# Minibinder substitutions against a Paenibacillus deaminase

The target is the cytidine and deoxycytidylate deaminase zinc-binding region from Paenibacillus.

Target sequence: MMYIEEVLKLAVELADENEQSGRGGRYGAVLMMNGIIIATGTNDVTRNCDPTAHAEIQAIRTACHTLKITELKDCEMYASDEPCPMCMSAIRWSGINRIYYARPSEPGFQTEWNERAVFASLHPME

Starting binder sequence: GKEEAYKLLKKFIAKLKKVRKEKGKLDPKEFMRLFNELSKEDQEKIRKMIKENPDLFTELLNQ

The predicted pose of the binder on its target:
Amino acid sequence: MMYIEEVLKLAVELADENEQSGRGGRYGAVLMMNGIIIATGTNDVTRNCDPTAHAEIQAIRTACHTLKITELKDCEMYASDEPCPMCMSAIRWSGINRIYYARPSEPGFQTEWNERAVFASLHPME
Amino acid sequence: GKEEAYKLLKKFIAKLKKVRKEKGKLDPKEFMRLFNELSKEDQEKIRKMIKENPDLFTELLNQ
């Protein structure tokens, strides 16, 4: 059984590795289905010359390409950081059921794990 | 051990590939149905292996 805290820690580790390697910003995302990691994503904006290549977007793209689908209902996303408005819209557009994040987008010392699920705001009208 | 879990994962991936080839896609419901056919012990072995190598699922499916 995969726990929320463990998966959020993994998303943060992906973010740190991405930054330390010089490939991009400190952002990571993990997409889960039925306790299985079906895709990961990191920030590749500079490397791909793509301003939309945020970690969350990359995870969605990878999962959809791999599975040959365009809807990700019954999936949960775990992000190192609170998704920006673009990524939040993409998450909703894809049908992802739940989003968890470790660090809020605002400045401050909130690098700790955030176990609270942002569930209601990620299920429009649910 | 890990060799047994990897072999189990590859067998599961092969089933997923067959469905994707036959239907042109792998819907989450079909994924979940096939995964739930495995014993809970086997499910946990797969979850653990993929957690330890997060890209493994996509790597195997895209081969």

Every structure here, and every rise, fall or tie, is computed rather than measured.

1. How does the starting binder, our first reference, respond to phenylalanine in place of Met32 and isoleucine in place of Phe57? Predicted affinity falls sharply, and no reliable complex emerges. In the reference, Met32 touches the target's Asn34 and Asp74, while Phe57 lies against Ile36, Ile38 and Leu67. Isoleucine may cover that hydrophobic patch poorly, but either substitution could be responsible.

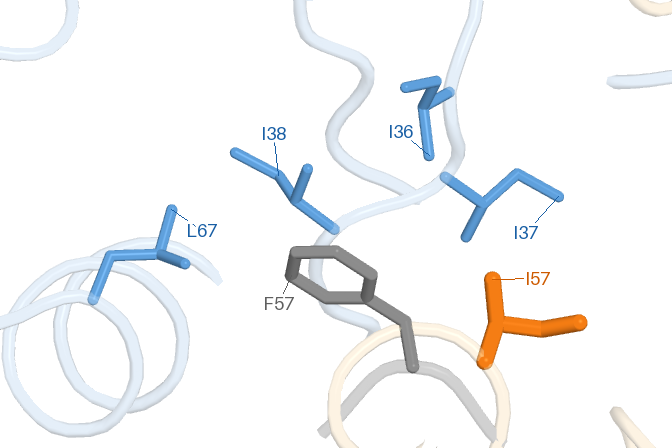
Isoleucine (orange) in place of Phe57 (gray), with target residues Ile36, Ile38 and Leu67 (blue). The close-ups each come from a single predicted structure, whose polar contacts are dashed; the text counts only contacts that most of the models share.

2. What does tyrosine in place of Phe35, in the second helix, do? It scores below the reference. The ring keeps the target's Ile36 but loses Asn34, and the binder's Arg47 loses its hydrogen bond to the Asn34 backbone. The added hydroxyl may unsettle the surrounding fit.

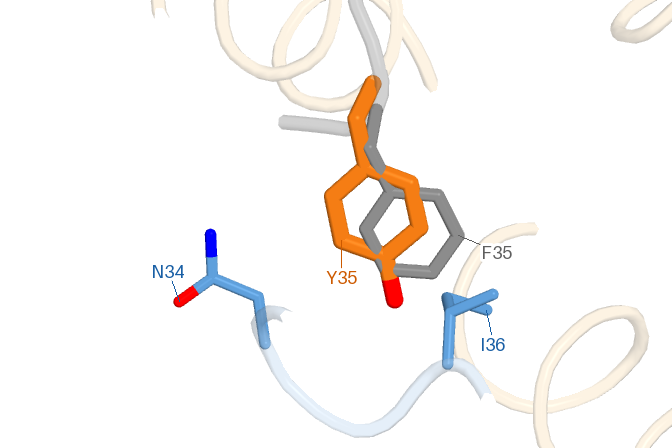
Tyrosine in place of Phe35, near target Asn34 and Ile36.

3. What follows from alanine in place of Lys51, in the third helix? Predicted affinity is essentially unchanged. Lysine packs against the target's Met2 and forms a salt bridge with Glu6, whereas alanine only grazes Ile37. The bridge therefore seems dispensable.

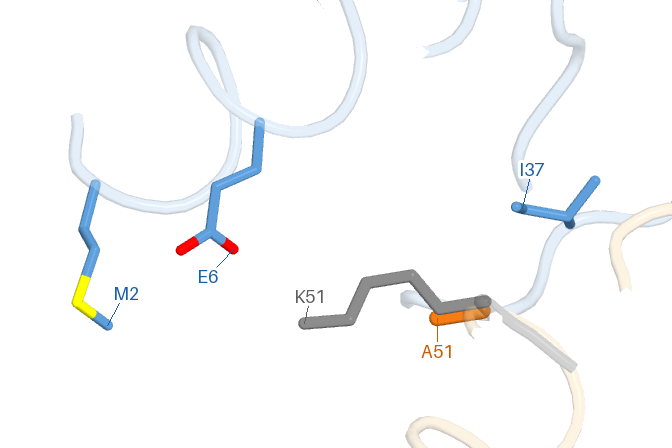
Alanine in place of Lys51, with target Met2, Glu6 and Ile37.

4. How does isoleucine in place of Arg47, on the same helix, fare? It scores far below the reference, with no dependable binding arrangement. Arginine hydrogen-bonds to the target's Asn34 backbone and rests on Gly35 and Ile36. Isoleucine has neither that reach nor a side-chain donor, which probably explains the loss.

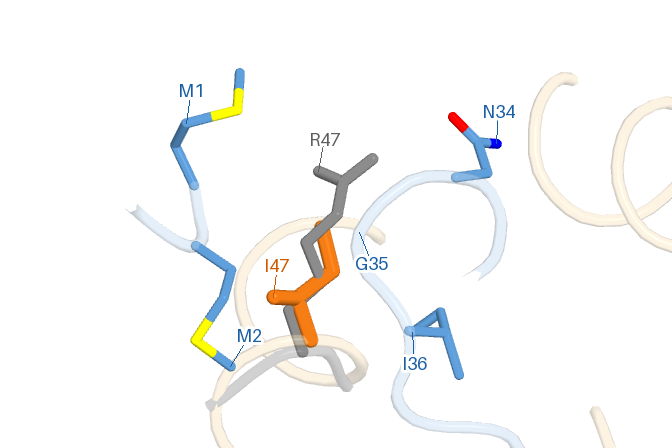
Isoleucine in place of Arg47, overlaid on the reference pose near target Asn34, Gly35 and Ile36.

5. What about alanine in place of Leu26 with glutamine in place of Arg47? Predicted affinity falls, and the binder docks differently. Position 26 gives up its packing and backbone hydrogen bond with the target's Leu67 and meets Met2 instead. Position 47 moves from Asn34 to Thr66, Leu67 and Lys68. Both original residues may help set the orientation.

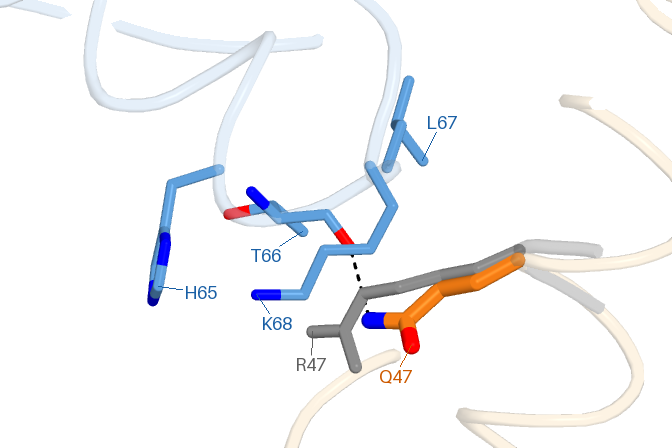
Glutamine in place of Arg47, with the old binder overlaid on the new pose near target Thr66, Leu67 and Lys68.

6. What is the effect of lysine in place of Pro54, in the loop before the fourth helix? The candidate scores below the reference, and its placement is uncertain. Proline sits against the target's Leu10, so a flexible, charged replacement may suit neither that nonpolar contact nor the turn.

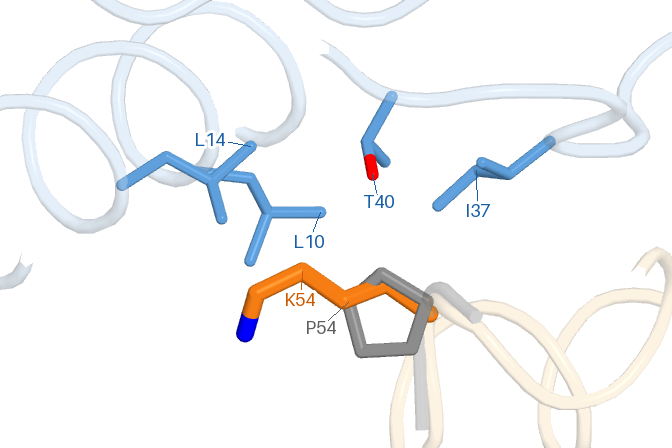
Lysine in place of Pro54, near target Leu10 and Ile37.

7. How does glutamine in place of Phe35 combine with isoleucine in place of Phe57? Predicted affinity falls steeply, leaving no credible complex. Both original rings contact the target's Ile36, and losing them probably strips away hydrophobic cover. Their separate contributions remain unknown.

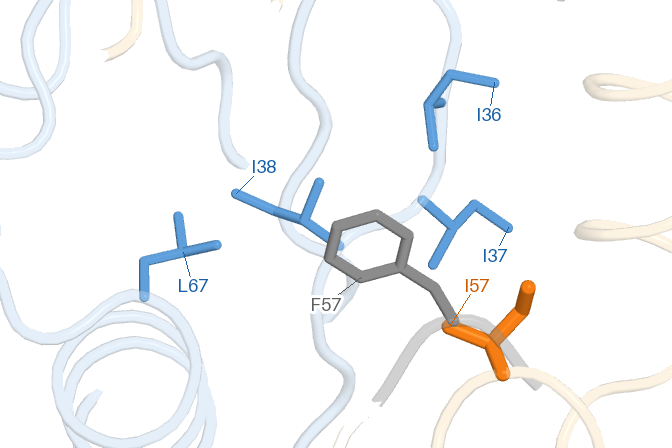
Isoleucine in place of Phe57, overlaid on the reference pose near target Ile36, Ile38 and Leu67.

8. What happens with leucine in place of both Phe31 and Ile46? The pair scores below the reference. Leu31 keeps the target's Met33 but loses Ile36, and position 46 no longer brushes Ile36. The binder's Arg47 and Ile50 also leave that residue, although Met32 reaches it. Thinner packing there is a possible cause.

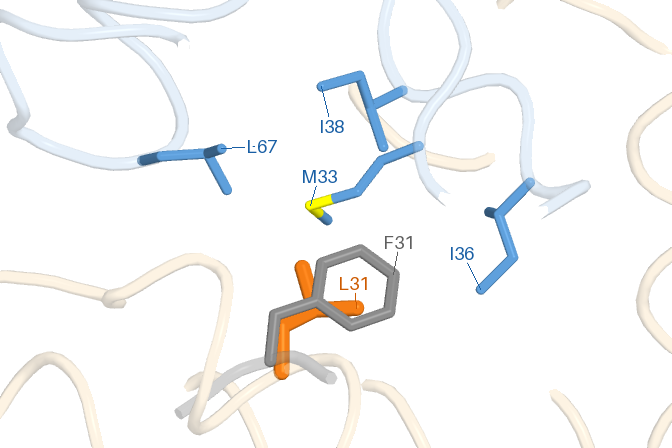
Leucine in place of Phe31, with target Met33, Ile36 and Leu67.

9. Where does glutamate in place of both Lys25 and Leu26, in the first loop, lead? To a large fall in predicted affinity, with no trustworthy pose. Lys25 ordinarily rests on the target's Lys68, and Leu26 on Leu67. A carboxylate is plausibly a poor partner for Leu67, though the substitutions are not separated.

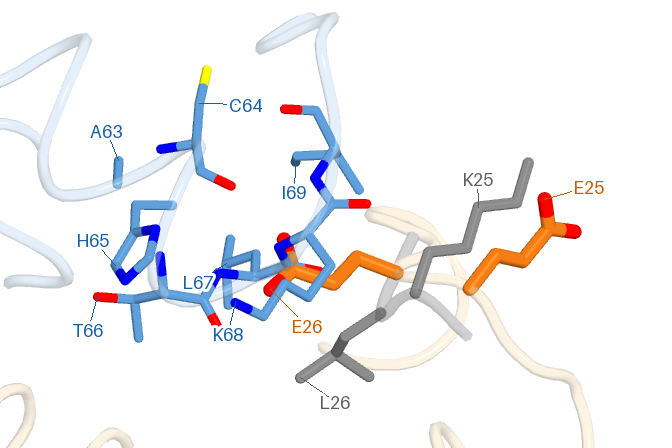
Glutamate in place of Lys25 and Leu26, overlaid on the reference pose near target Leu67 and Lys68.

10. What comes of glutamate in place of Lys51 and isoleucine in place of Thr58? This candidate scores far below the reference and cannot be placed reliably. Since alanine is tolerated at 51, losing the salt bridge is an unlikely explanation. Glutamate may repel the target's Glu6, or isoleucine may crowd Ala39 and Thr62, where threonine fits.

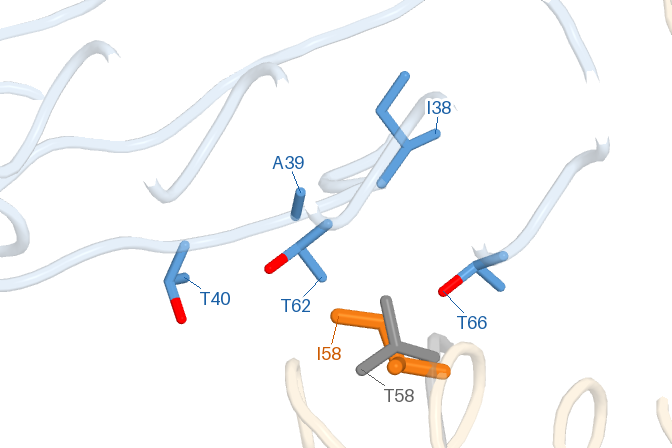
Isoleucine in place of Thr58, near target Ala39, Thr62 and Thr66.

11. And methionine in place of Pro28 with isoleucine in place of Lys51? Predicted affinity again falls a long way, without a convincing complex. Pro28, early in the second helix, nestles against the target's Met33 and Ile69, where methionine may be too long. Isoleucine, which removes the bridge to Glu6, could also contribute.

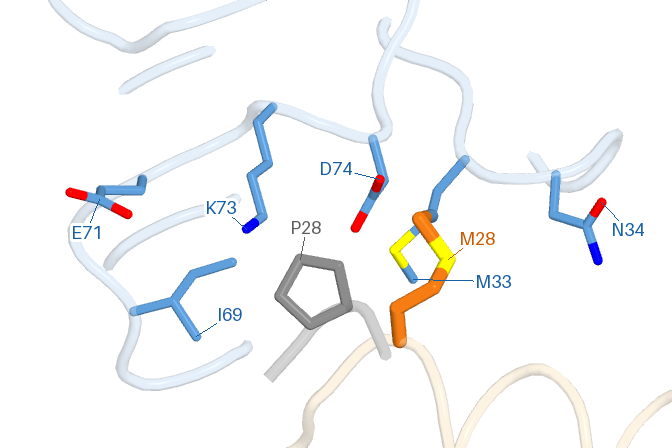
Methionine in place of Pro28, near target Met33 and Ile69.

12. How do glutamate in place of Asp27 and isoleucine in place of Phe31 compare? Predicted affinity rises, and this candidate becomes the reference. Position 27 still only skims the target's Ile69, while Ile31 keeps Met33 and exchanges Ile36 for Leu67. That new hydrophobic contact may help, though neither substitution is tested alone. The binder's Arg47 and Ile50 leave Ile36 here too, so those losses cannot by themselves explain candidate 8.

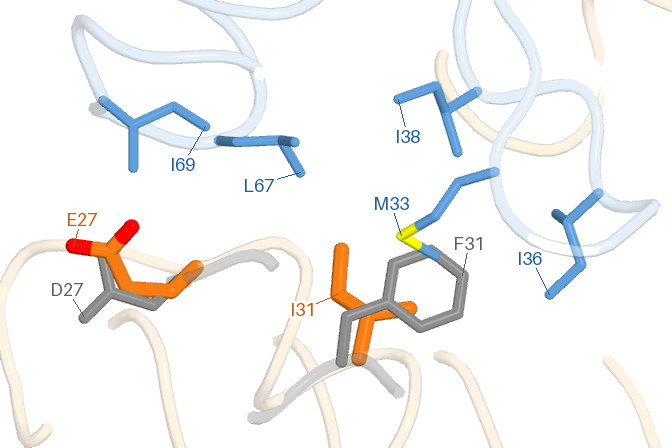
Isoleucine in place of Phe31 and glutamate in place of Asp27, near target Met33, Leu67 and Ile69.

13. What do glutamate in place of Arg20 and asparagine in place of Glu44 bring? They score below the new reference. Glu20 gains a salt bridge with the target's Lys68 but lacks arginine's hydrogen bond to the Thr66 backbone. Position 44 only glances off Met1 either way. The backbone bond may be worth more than the charge pair.

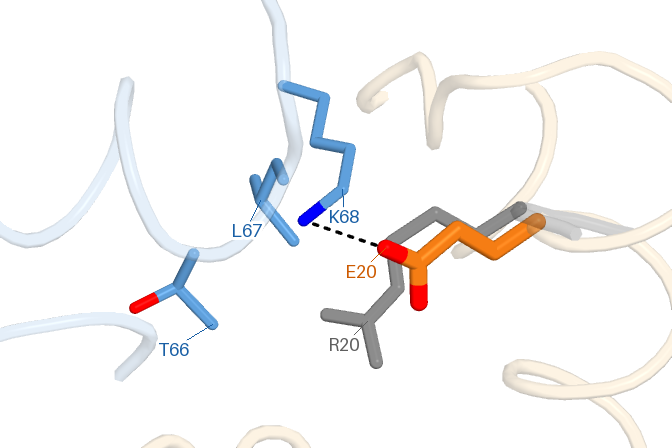
Glutamate in place of Arg20, with target Thr66, Leu67 and Lys68.

14. What results from leucine in place of Lys51 and asparagine in place of Asp55? The candidate scores above the reference and replaces it. Leucine trades the Glu6 salt bridge for light contact with the target's Glu6, Val7, Leu10 and Ile37. Asn55 preserves the hydrogen bond to Thr40 without a charge. Either a better nonpolar match or a neutral bonding partner could explain the gain.

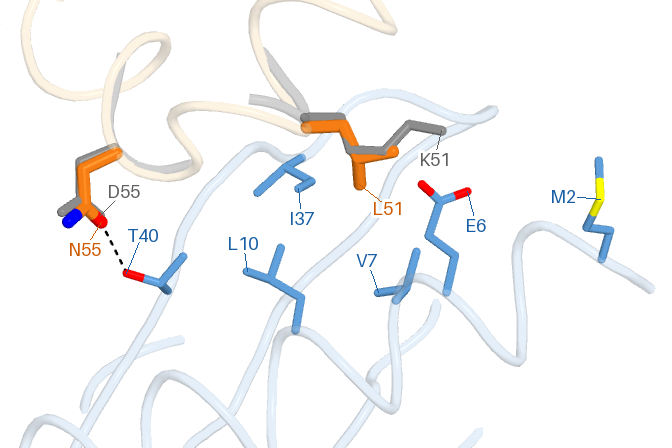
Leucine in place of Lys51 and asparagine in place of Asp55, near target Glu6, Leu10, Ile37 and Thr40.

15. What does leucine in place of Ile50, in the third helix, change? Predicted affinity rises, and the substitution joins the reference. Isoleucine packs against the target's Ile37, whereas leucine only brushes Ile36 and Ile37, so its own contacts do not explain the result. The binder's Thr58 now reaches Thr66, suggesting that the helices settle differently.

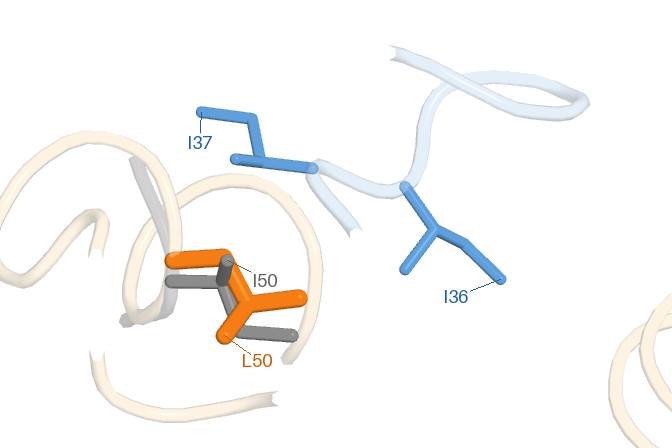
Leucine in place of Ile50, beside target Ile36 and Ile37.

16. How do glycine in place of Glu44 and alanine in place of Leu50 perform? Predicted affinity falls. Glu44 hydrogen-bonds to the target's Tyr3 in the current reference, and glycine loses that bond. Ala50 packs against Ile37, but the binder's Arg47, Leu51 and Thr58 lose their packing with Tyr3, Ile37 and Thr66, respectively. The smaller residues may support the third helix less well.

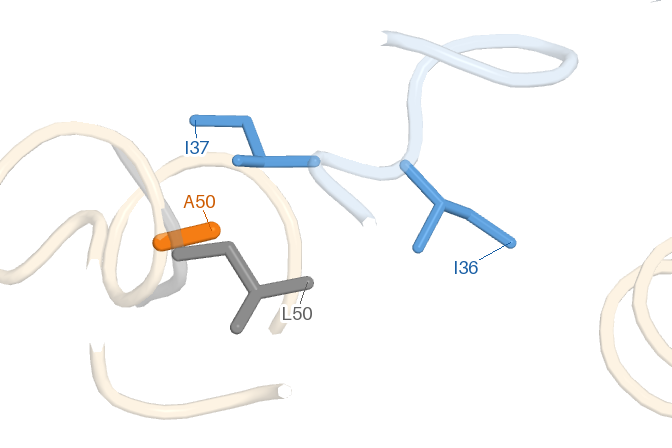
Alanine in place of Leu50, beside target Ile36 and Ile37.

17. What happens with tyrosine in place of Glu27, in the first loop? It scores about level with the reference, which is retained. Tyrosine packs against the target's Ile69, which glutamate hardly reaches, and the binder's Pro28 and Leu51 pick up Cys75 and Tyr3. Extra contact here brings no evident predicted benefit.

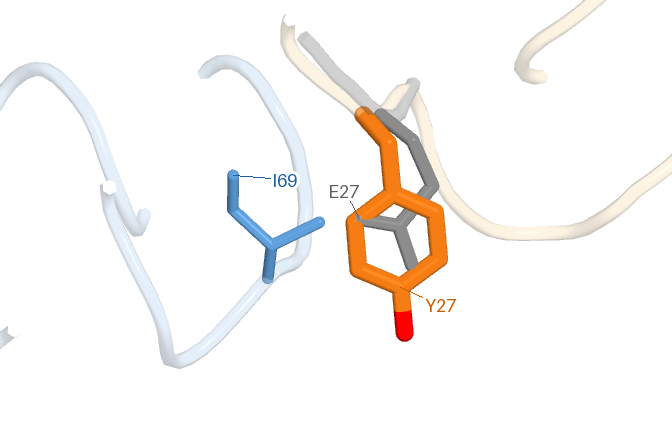
Tyrosine in place of Glu27, next to target Ile69.

The best design is candidate 15, carrying Glu27, Ile31, Leu50, Leu51 and Asn55. It scores far above the starting binder, and its interface is predicted with confidence.

Final binder sequence: GKEEAYKLLKKFIAKLKKVRKEKGKLEPKEIMRLFNELSKEDQEKIRKMLLENPNLFTELLNQ

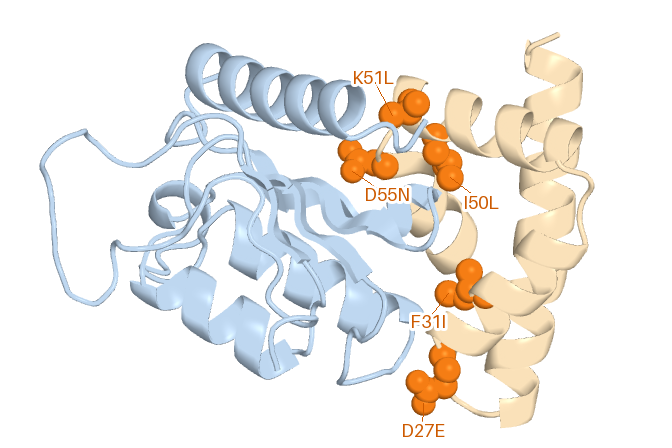
The final complex, with the target pale blue, the binder pale orange and side chains that differ from the start as orange spheres.

The predictions favor nonpolar cover for the target's Met33, Ile36, Ile37, Ile38 and Leu67, supplied by binder residues Leu26, Pro28, Ile31, Phe35, Leu51 and Phe57. They prefer leucine to isoleucine at binder position 50, and keep Pro54 against the target's Leu10 and compact Thr58 against Ala39, Thr62 and Thr66.

Around this core, they favor hydrogen bonds from the binder's Arg47 to the target's Asn34 backbone, Arg20 and Asn62 to Thr66, Glu44 to Tyr3, and Asn55 to Thr40. Support is most direct for Phe35, Arg47, Leu50 and Pro54, each compared through a single substitution; the others rest on paired changes or modelled contacts alone.

The predictions argue against a hydroxyl on the binder's Phe35, shortening Arg47 or putting lysine at 54, and more tentatively against acids at 20, 26 or 51 and shrinking Phe57. They show little reason to pursue a salt bridge to the target's Glu6 or extra bulk against Ile69.